Client: The target is the acetyltransferase YpeA from Clostridia: MIIRQMDINDYEEILKLWTEVPNVESNQLQSKDKLERFLRKNSSYNLVCQVNNKIIGTLLCGSDGQRAHIYHLAIREDYRSKETESYMINELIRKLKKDGVEECSLFVRDYNYEEQDFWITEGWKESRELLIFSRKL

The starting minibinder is: SRRRNPRFIIIVERRGDYVTVTAIDRGDGPVDSASETVDAEDFDEFVLFMILQRKIDRLRARKQ

Consultant: All the structures and binding effects we discuss are computed predictions, and none is an experimental measurement.

Client: The first design makes the binder edit E45M. How does it fare?

Consultant: It ranks far lower than the start, which remains the current lead. E45, on the binder's helix, hydrogen-bonds to target H69 and rests against H69, Y71 and F107. With methionine there, no reliable binding arrangement emerges. Methionine has similar reach but no carboxylate, so the missing hydrogen bond is a plausible cause.

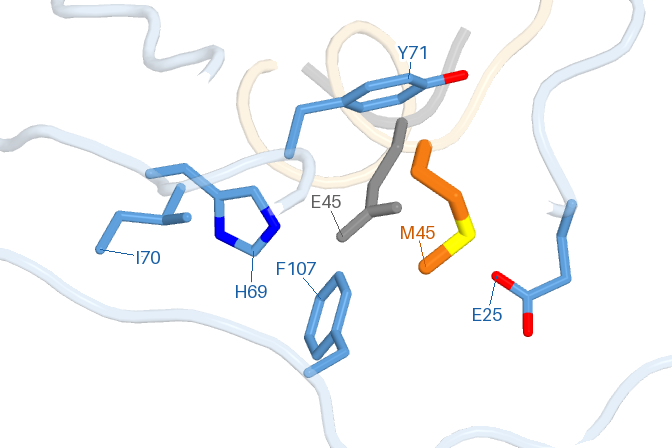
E45M is shown near target H69, Y71 and F107, with the old side chain gray, the new one orange and target residues blue. The close-ups each come from a single predicted structure, whose polar contacts are dashed; the text counts only contacts that most of the models share.

Client: What about R14E together with Q53Y?

Consultant: That pair comes out ahead in the prediction and becomes the current lead. On the binder's first strand, position 14 keeps its backbone hydrogen bonds to target R135 and L137, and the glutamate adds contact with target K136. An acid may suit that basic stretch better than arginine does.

On the helix, Y53 gives up the glutamine's hydrogen bond to target R67 but still lies against it, as aromatic rings often do with arginine. Binder R2 also gains a salt bridge to target E126. Since the edits come together, neither can take the credit alone.

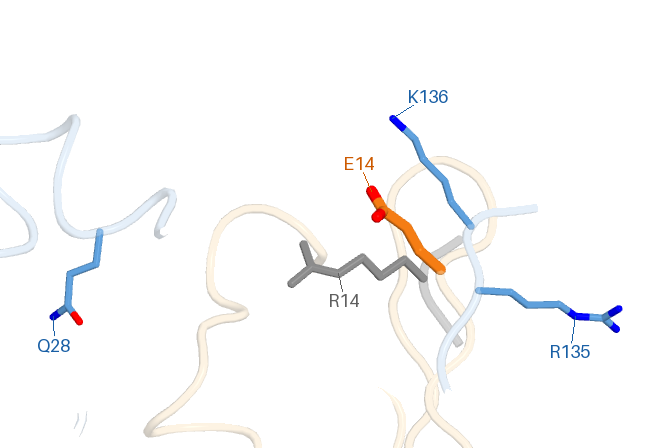
R14E is shown with target Q28, R135 and K136.

Client: How do S1V and R60N do on top of that?

Consultant: They are computed to be unfavorable and are dropped. Neither serine nor valine at the binder's tip holds a lasting contact. R60, on the helix, forms a salt bridge with target E129, although it also sits near the like-charged target R67. Asparagine engages neither, so the lost attraction may outweigh any relief from repulsion. Binder E41, D44 and M50 also lose their respective contacts with target K34, Q28 and D64.

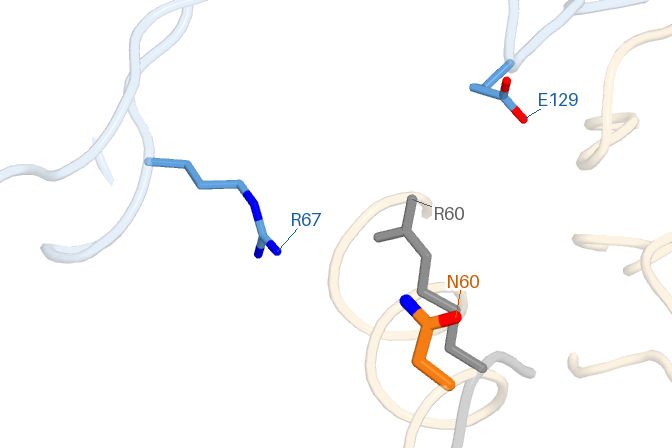
R60N appears beside target R67 and E129.

Client: What happens with P6L and I10T?

Consultant: The design falls far behind the current lead in the prediction, with no dependable placement on the target. In the lead, binder P6 nestles against target L130 and L131 from a loop. Binder I10 pairs its backbone with target L131 and F133 while its side chain meets I132. Threonine offers less nonpolar surface, and replacing proline may loosen the loop; either could contribute.

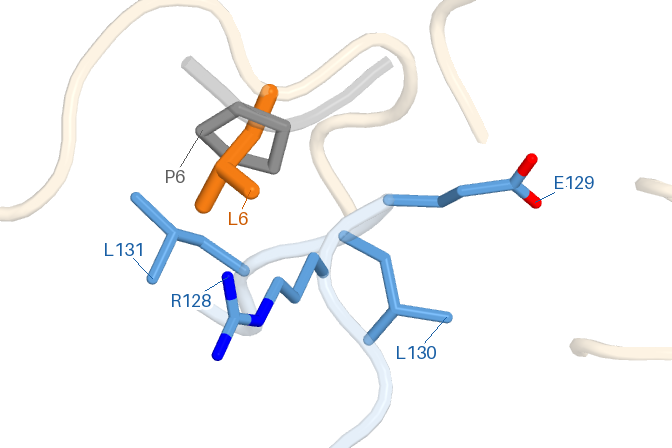
P6L is drawn with target R128 through L131.

Client: And I10E with E13D?

Consultant: These are expected to reduce affinity sharply, and the complex cannot be modelled with confidence. I10E puts a charge where the binder's strand meets the hydrophobic target I132. E13D shortens a side chain that forms a salt bridge with target R135. Both designs with a polar residue at position 10 fare badly, suggesting a need for hydrophobic character, though each includes another edit.

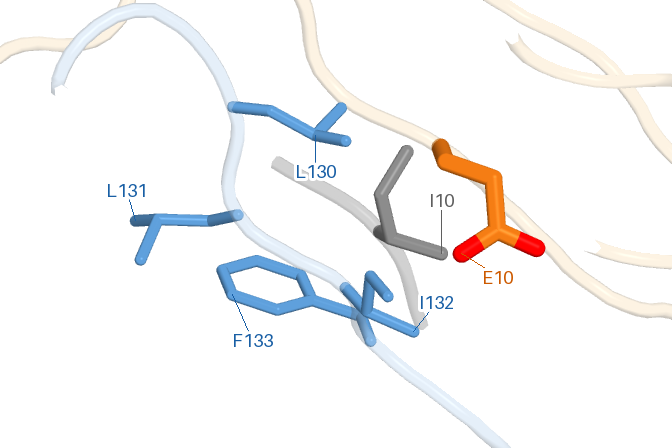
I10E is shown alongside target L130 through F133.

Client: What do R7S, F46H and Y53M do together?

Consultant: They rank far lower, leaving no trustworthy bound structure. In the current lead, binder R7 makes a backbone hydrogen bond to target E129. On the helix, F46 fits against target F38, G62 and S63, and Y53 against target R67. The smaller, more polar histidine may fill the phenylalanine's place poorly, but the three effects cannot be separated.

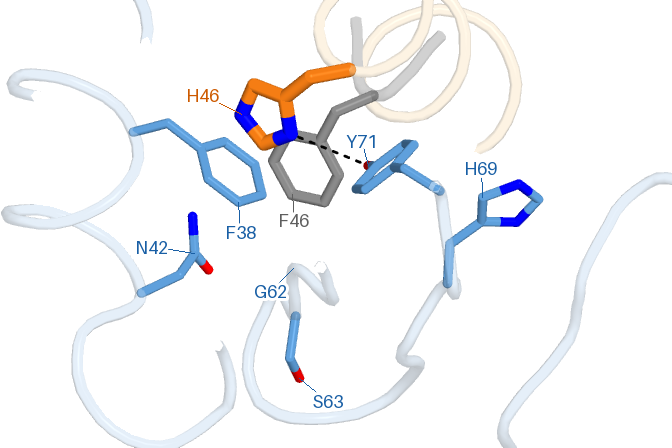
F46H is shown among target F38, G62, S63 and H69.

Client: How does E45M behave in the lead carrying R14E and Q53Y?

Consultant: It is inferior by the score, so E45 stays. This time there is a bound model to inspect. M45 still touches target Y71 and F107, but both the hydrogen bond and the packing with target H69 disappear. That supports the idea that glutamate matters through its polar link to the histidine.

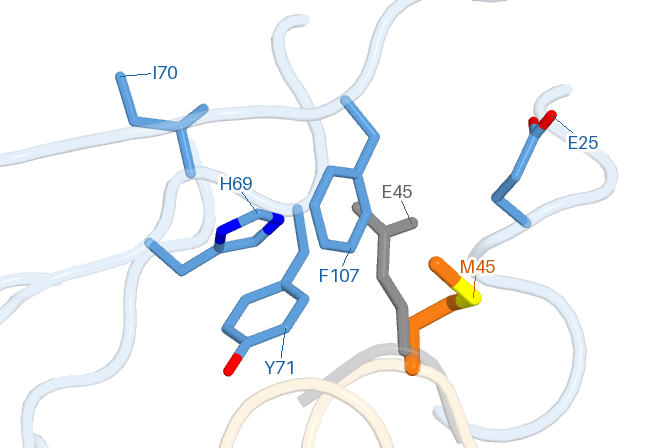
E45M appears with target H69, I70, Y71 and F107.

Client: What is the result of S1A, R7Q and L48E?

Consultant: That combination is computed to be strongly unfavorable, and the binder finds no convincing position. In the current lead, S1 has no persistent partner and R7 bonds to target E129 through its backbone, which glutamine could also do. L48E is thus the likeliest culprit, although it is not isolated: it swaps a helix leucine lying against target F107 for a charge that is costly to bury.

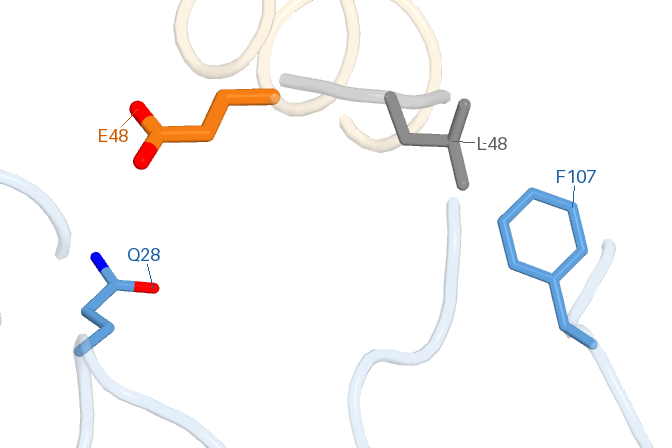
L48E, laid onto the earlier design's pose, is shown near target Q28 and F107.

Client: How about S1R with F8Q?

Consultant: It comes out far behind in the prediction, without a well-defined complex. Binder F8, on the first strand, forms backbone hydrogen bonds with target E129 and L131 and leans on L130. Glutamine could make the same backbone bonds, so the ring's nonpolar contact may be what is missed. An effect of the added charge at position 1 cannot be excluded.

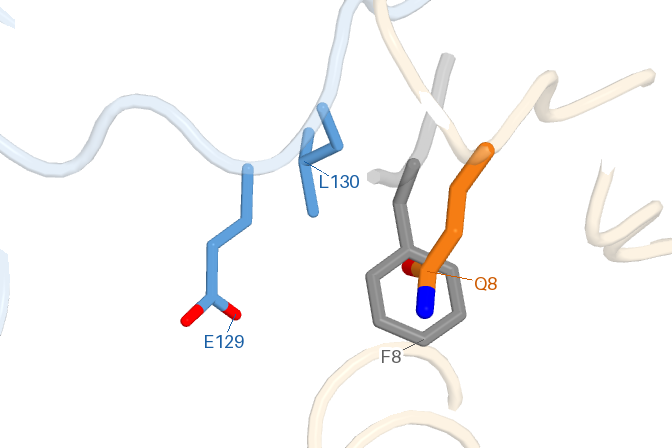
F8Q is drawn next to target E129 and L130.

Client: And P6R, F49Y and R60Y?

Consultant: A large drop in affinity is expected, and the binding arrangement becomes uncertain. P6R puts a charge by target L130 and L131. F49Y adds a hydroxyl to a helix ring seated against target R67, A68 and H69, where room may be limited. R60Y removes the charge that pairs with target E129. Any of these could be responsible.

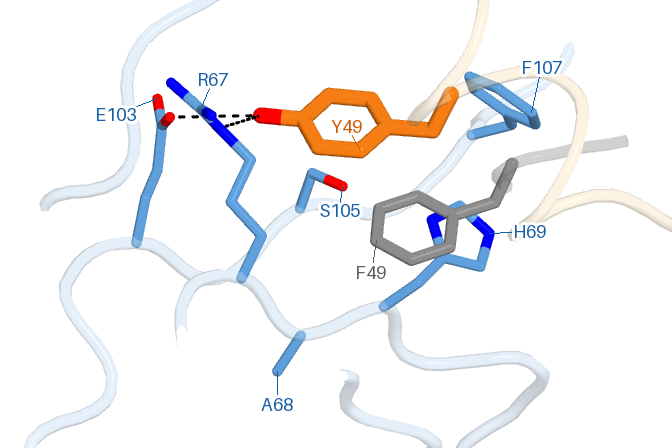
F49Y is shown with target R67, A68, H69 and F107.

Client: What does R15H do alone?

Consultant: It ranks higher and is carried into the current lead. In the loop after the binder's first strand, R15 touches target L137 but sits close to the positive target R135. Histidine keeps the L137 contact and is mostly uncharged, so the gain probably reflects less repulsion. It comes despite the loss of the salt bridge between binder R2 and target E126.

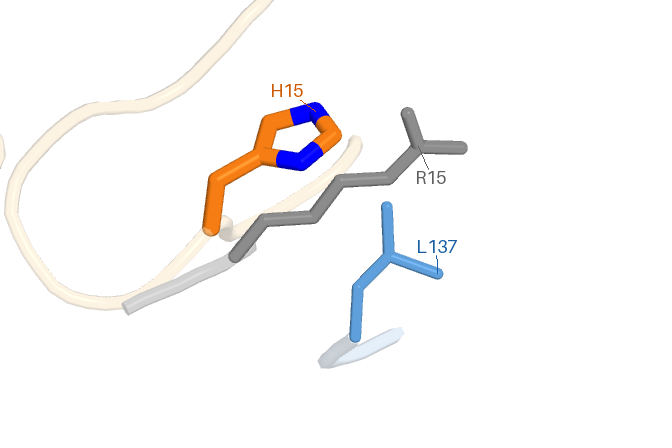
R15H appears beside target L137.

Client: With H15 in place, what does E45M give?

Consultant: The edit is again computed to be unfavorable. Methionine retains target Y71 and F107 but loses H69. In addition, binder R4 parts from target L131, and binder L48 from target F107. The preference for glutamate over methionine therefore holds across three backgrounds.

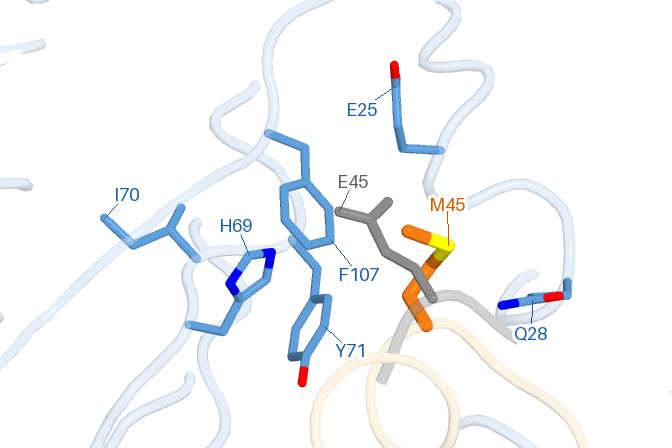
E45M is drawn among target Q28, H69, Y71 and F107.

Client: Suppose E45M is paired with F8Y?

Consultant: The pair ranks lower, and the current lead stands. Binder Y8 reproduces the phenylalanine's backbone bonds to target E129 and L131 and its packing with E129 and L130. Binder M45 keeps only target Y71, losing H69 and F107. Given its showing alone, E45M is the more likely cause.

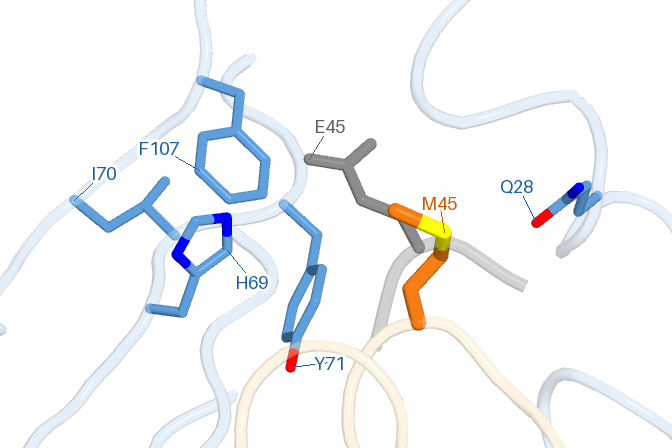
E45M is shown near target Q28, H69, Y71 and F107.

Client: What about I11A and E14K?

Consultant: Together they are expected to reduce affinity, so neither is kept. On the binder's strand, I11 lies against target F133, which the short alanine hardly reaches. K14 preserves the backbone bonds to target R135 and L137 and the contact with K136, but returns a positive charge to that basic stretch. Lost packing and repulsion are both reasonable explanations.

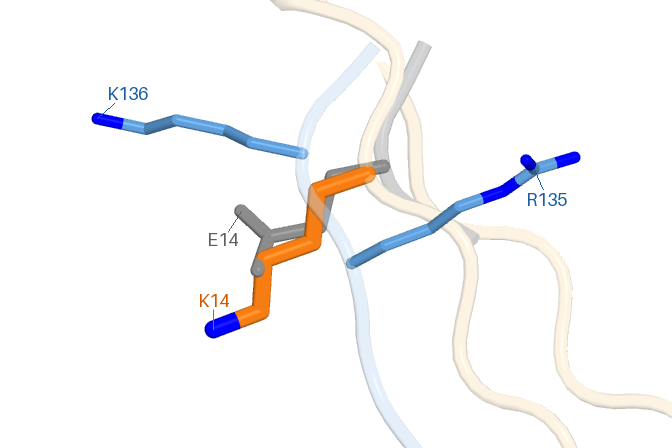
E14K appears with target R135 and K136.

Client: How does a design with P6A, F8Y and M50L compare?

Consultant: It is superior by the score and becomes the current lead, with all three edits. Binder A6 still meets target L130 and L131, and Y8 keeps the contacts of F8. On the helix, L50 just grazes target D64, where M50 has no stable contact in the previous lead.

Elsewhere, binder R3 and I9 pick up target L131, and binder D44 gains a hydrogen bond to target Q28, while binder R4 loses target E126 and L131. The edited residues' own contacts do not explain the gain. A small resettling of the interface might, but no single edit can be credited.

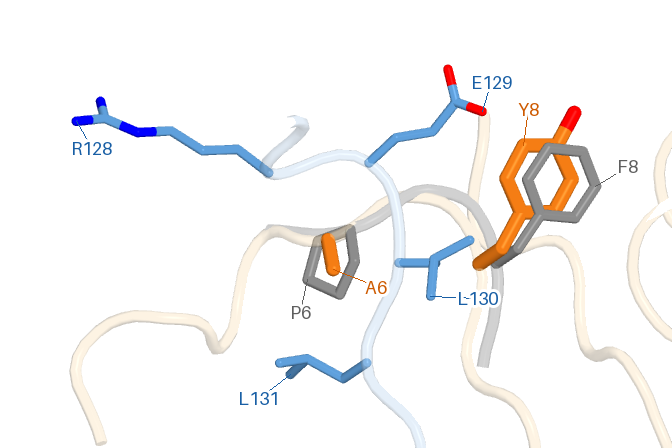
F8Y and P6A are shown along target R128 through L131.

Client: What is the effect of E45Q?

Consultant: It comes out behind in the prediction. Binder Q45 stays against target Y71 and F107 but loses H69, much as methionine does. Glutamine is nearly the same shape as glutamate and can form hydrogen bonds, so this comparison suggests that the charged carboxylate itself is what suits the histidine.

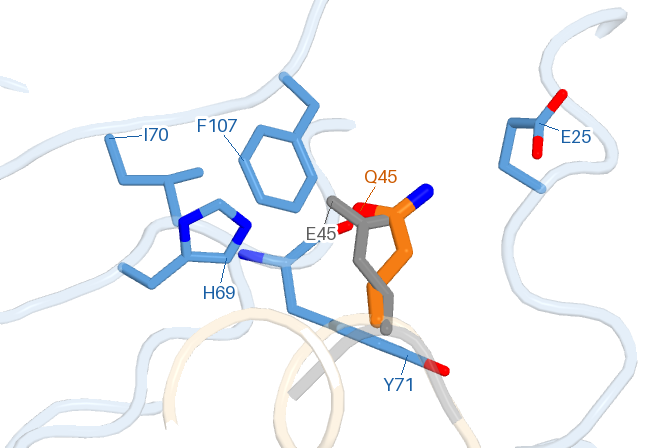
E45Q is drawn with target H69, Y71 and F107.

Client: And V12W, H15Y and E45V?

Consultant: This design is far inferior by the score and yields no credible complex. In the current lead, binder V12 pairs its backbone with target F133 and R135 and sits against S134, where tryptophan may be too bulky. H15Y enlarges the ring beside target L137, and E45V removes the carboxylate that bonds to target H69. Their separate shares are unknown.

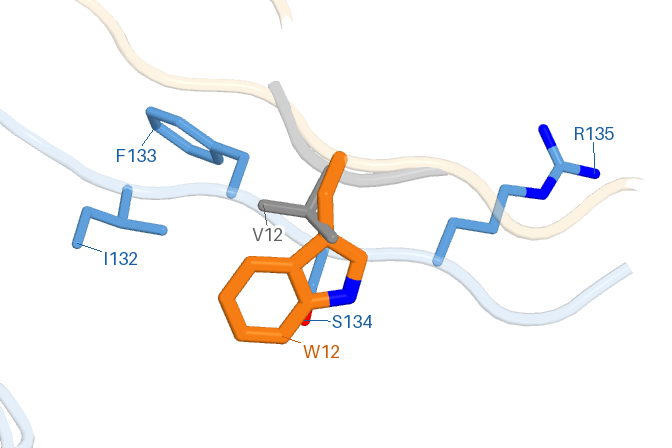
V12W, laid onto the earlier design's pose, appears with target I132 through R135.

Client: What does V47T change?

Consultant: It ranks about level with the current lead, which keeps V47. Neither residue at this helix position makes sustained contact with the target, which may be why a similarly sized polar side chain is tolerated. The hydrogen bond from binder D44 to target Q28 disappears at no evident cost.

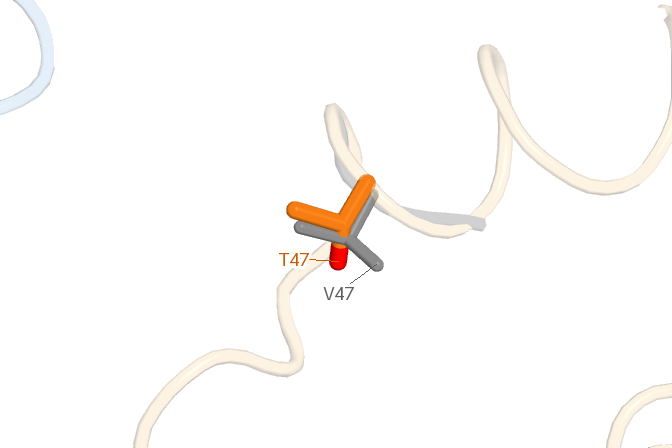
V47T is shown with no target residue close enough to be drawn.

Client: Which design is best overall?

Consultant: The one carrying P6A, F8Y, R14E, R15H, M50L and Q53Y. It ranks far higher than the start, and its interface is predicted with confidence.

Its sequence is: SRRRNARYIIIVEEHGDYVTVTAIDRGDGPVDSASETVDAEDFDEFVLFLILYRKIDRLRARKQ

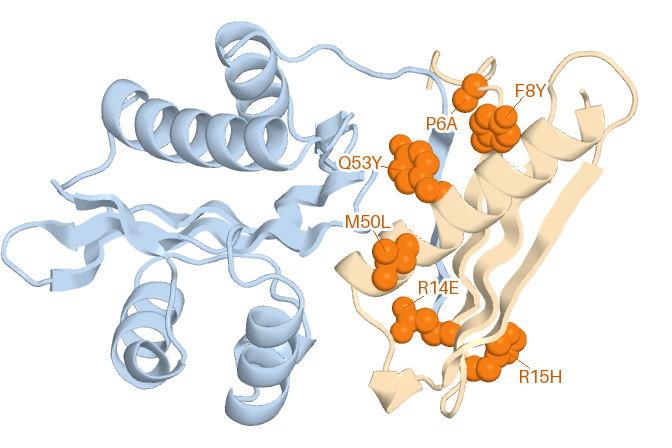
The whole final complex is shown with the target pale blue, the binder pale orange and the side chains that differ from the start as orange spheres.

Client: So what does this target want from a binder?

Consultant: The predictions favor a strand and a helix working together. The strand pairs with target E129 through L137 using the backbone of binder positions 8, 10, 12 and 14. The favored designs have phenylalanine or tyrosine at 8, isoleucines at 9 to 11 and a compact valine at 12, with proline or alanine at 6. Near target R135 and K136, they have glutamate at 14 and histidine at 15 in place of arginines.

On the helix, the best-supported preference is glutamate at 45, facing target H69. The best design also has phenylalanines at 46 and 49, leucines at 48 and 52 against target F107, Y53 and D57 by target R67, and R60 paired with target E129. Some of these, including L52 and D57, are supported by modelled contacts alone.

Above all, the predictions argue against replacing E45. More tentatively, since the edits come in groups, they disfavor polar replacements for the hydrophobic side chains at 8, 10, 46 and 48, a small residue at 11, bulk at 12, positive charge at 14 and loss of the salt bridge at 60.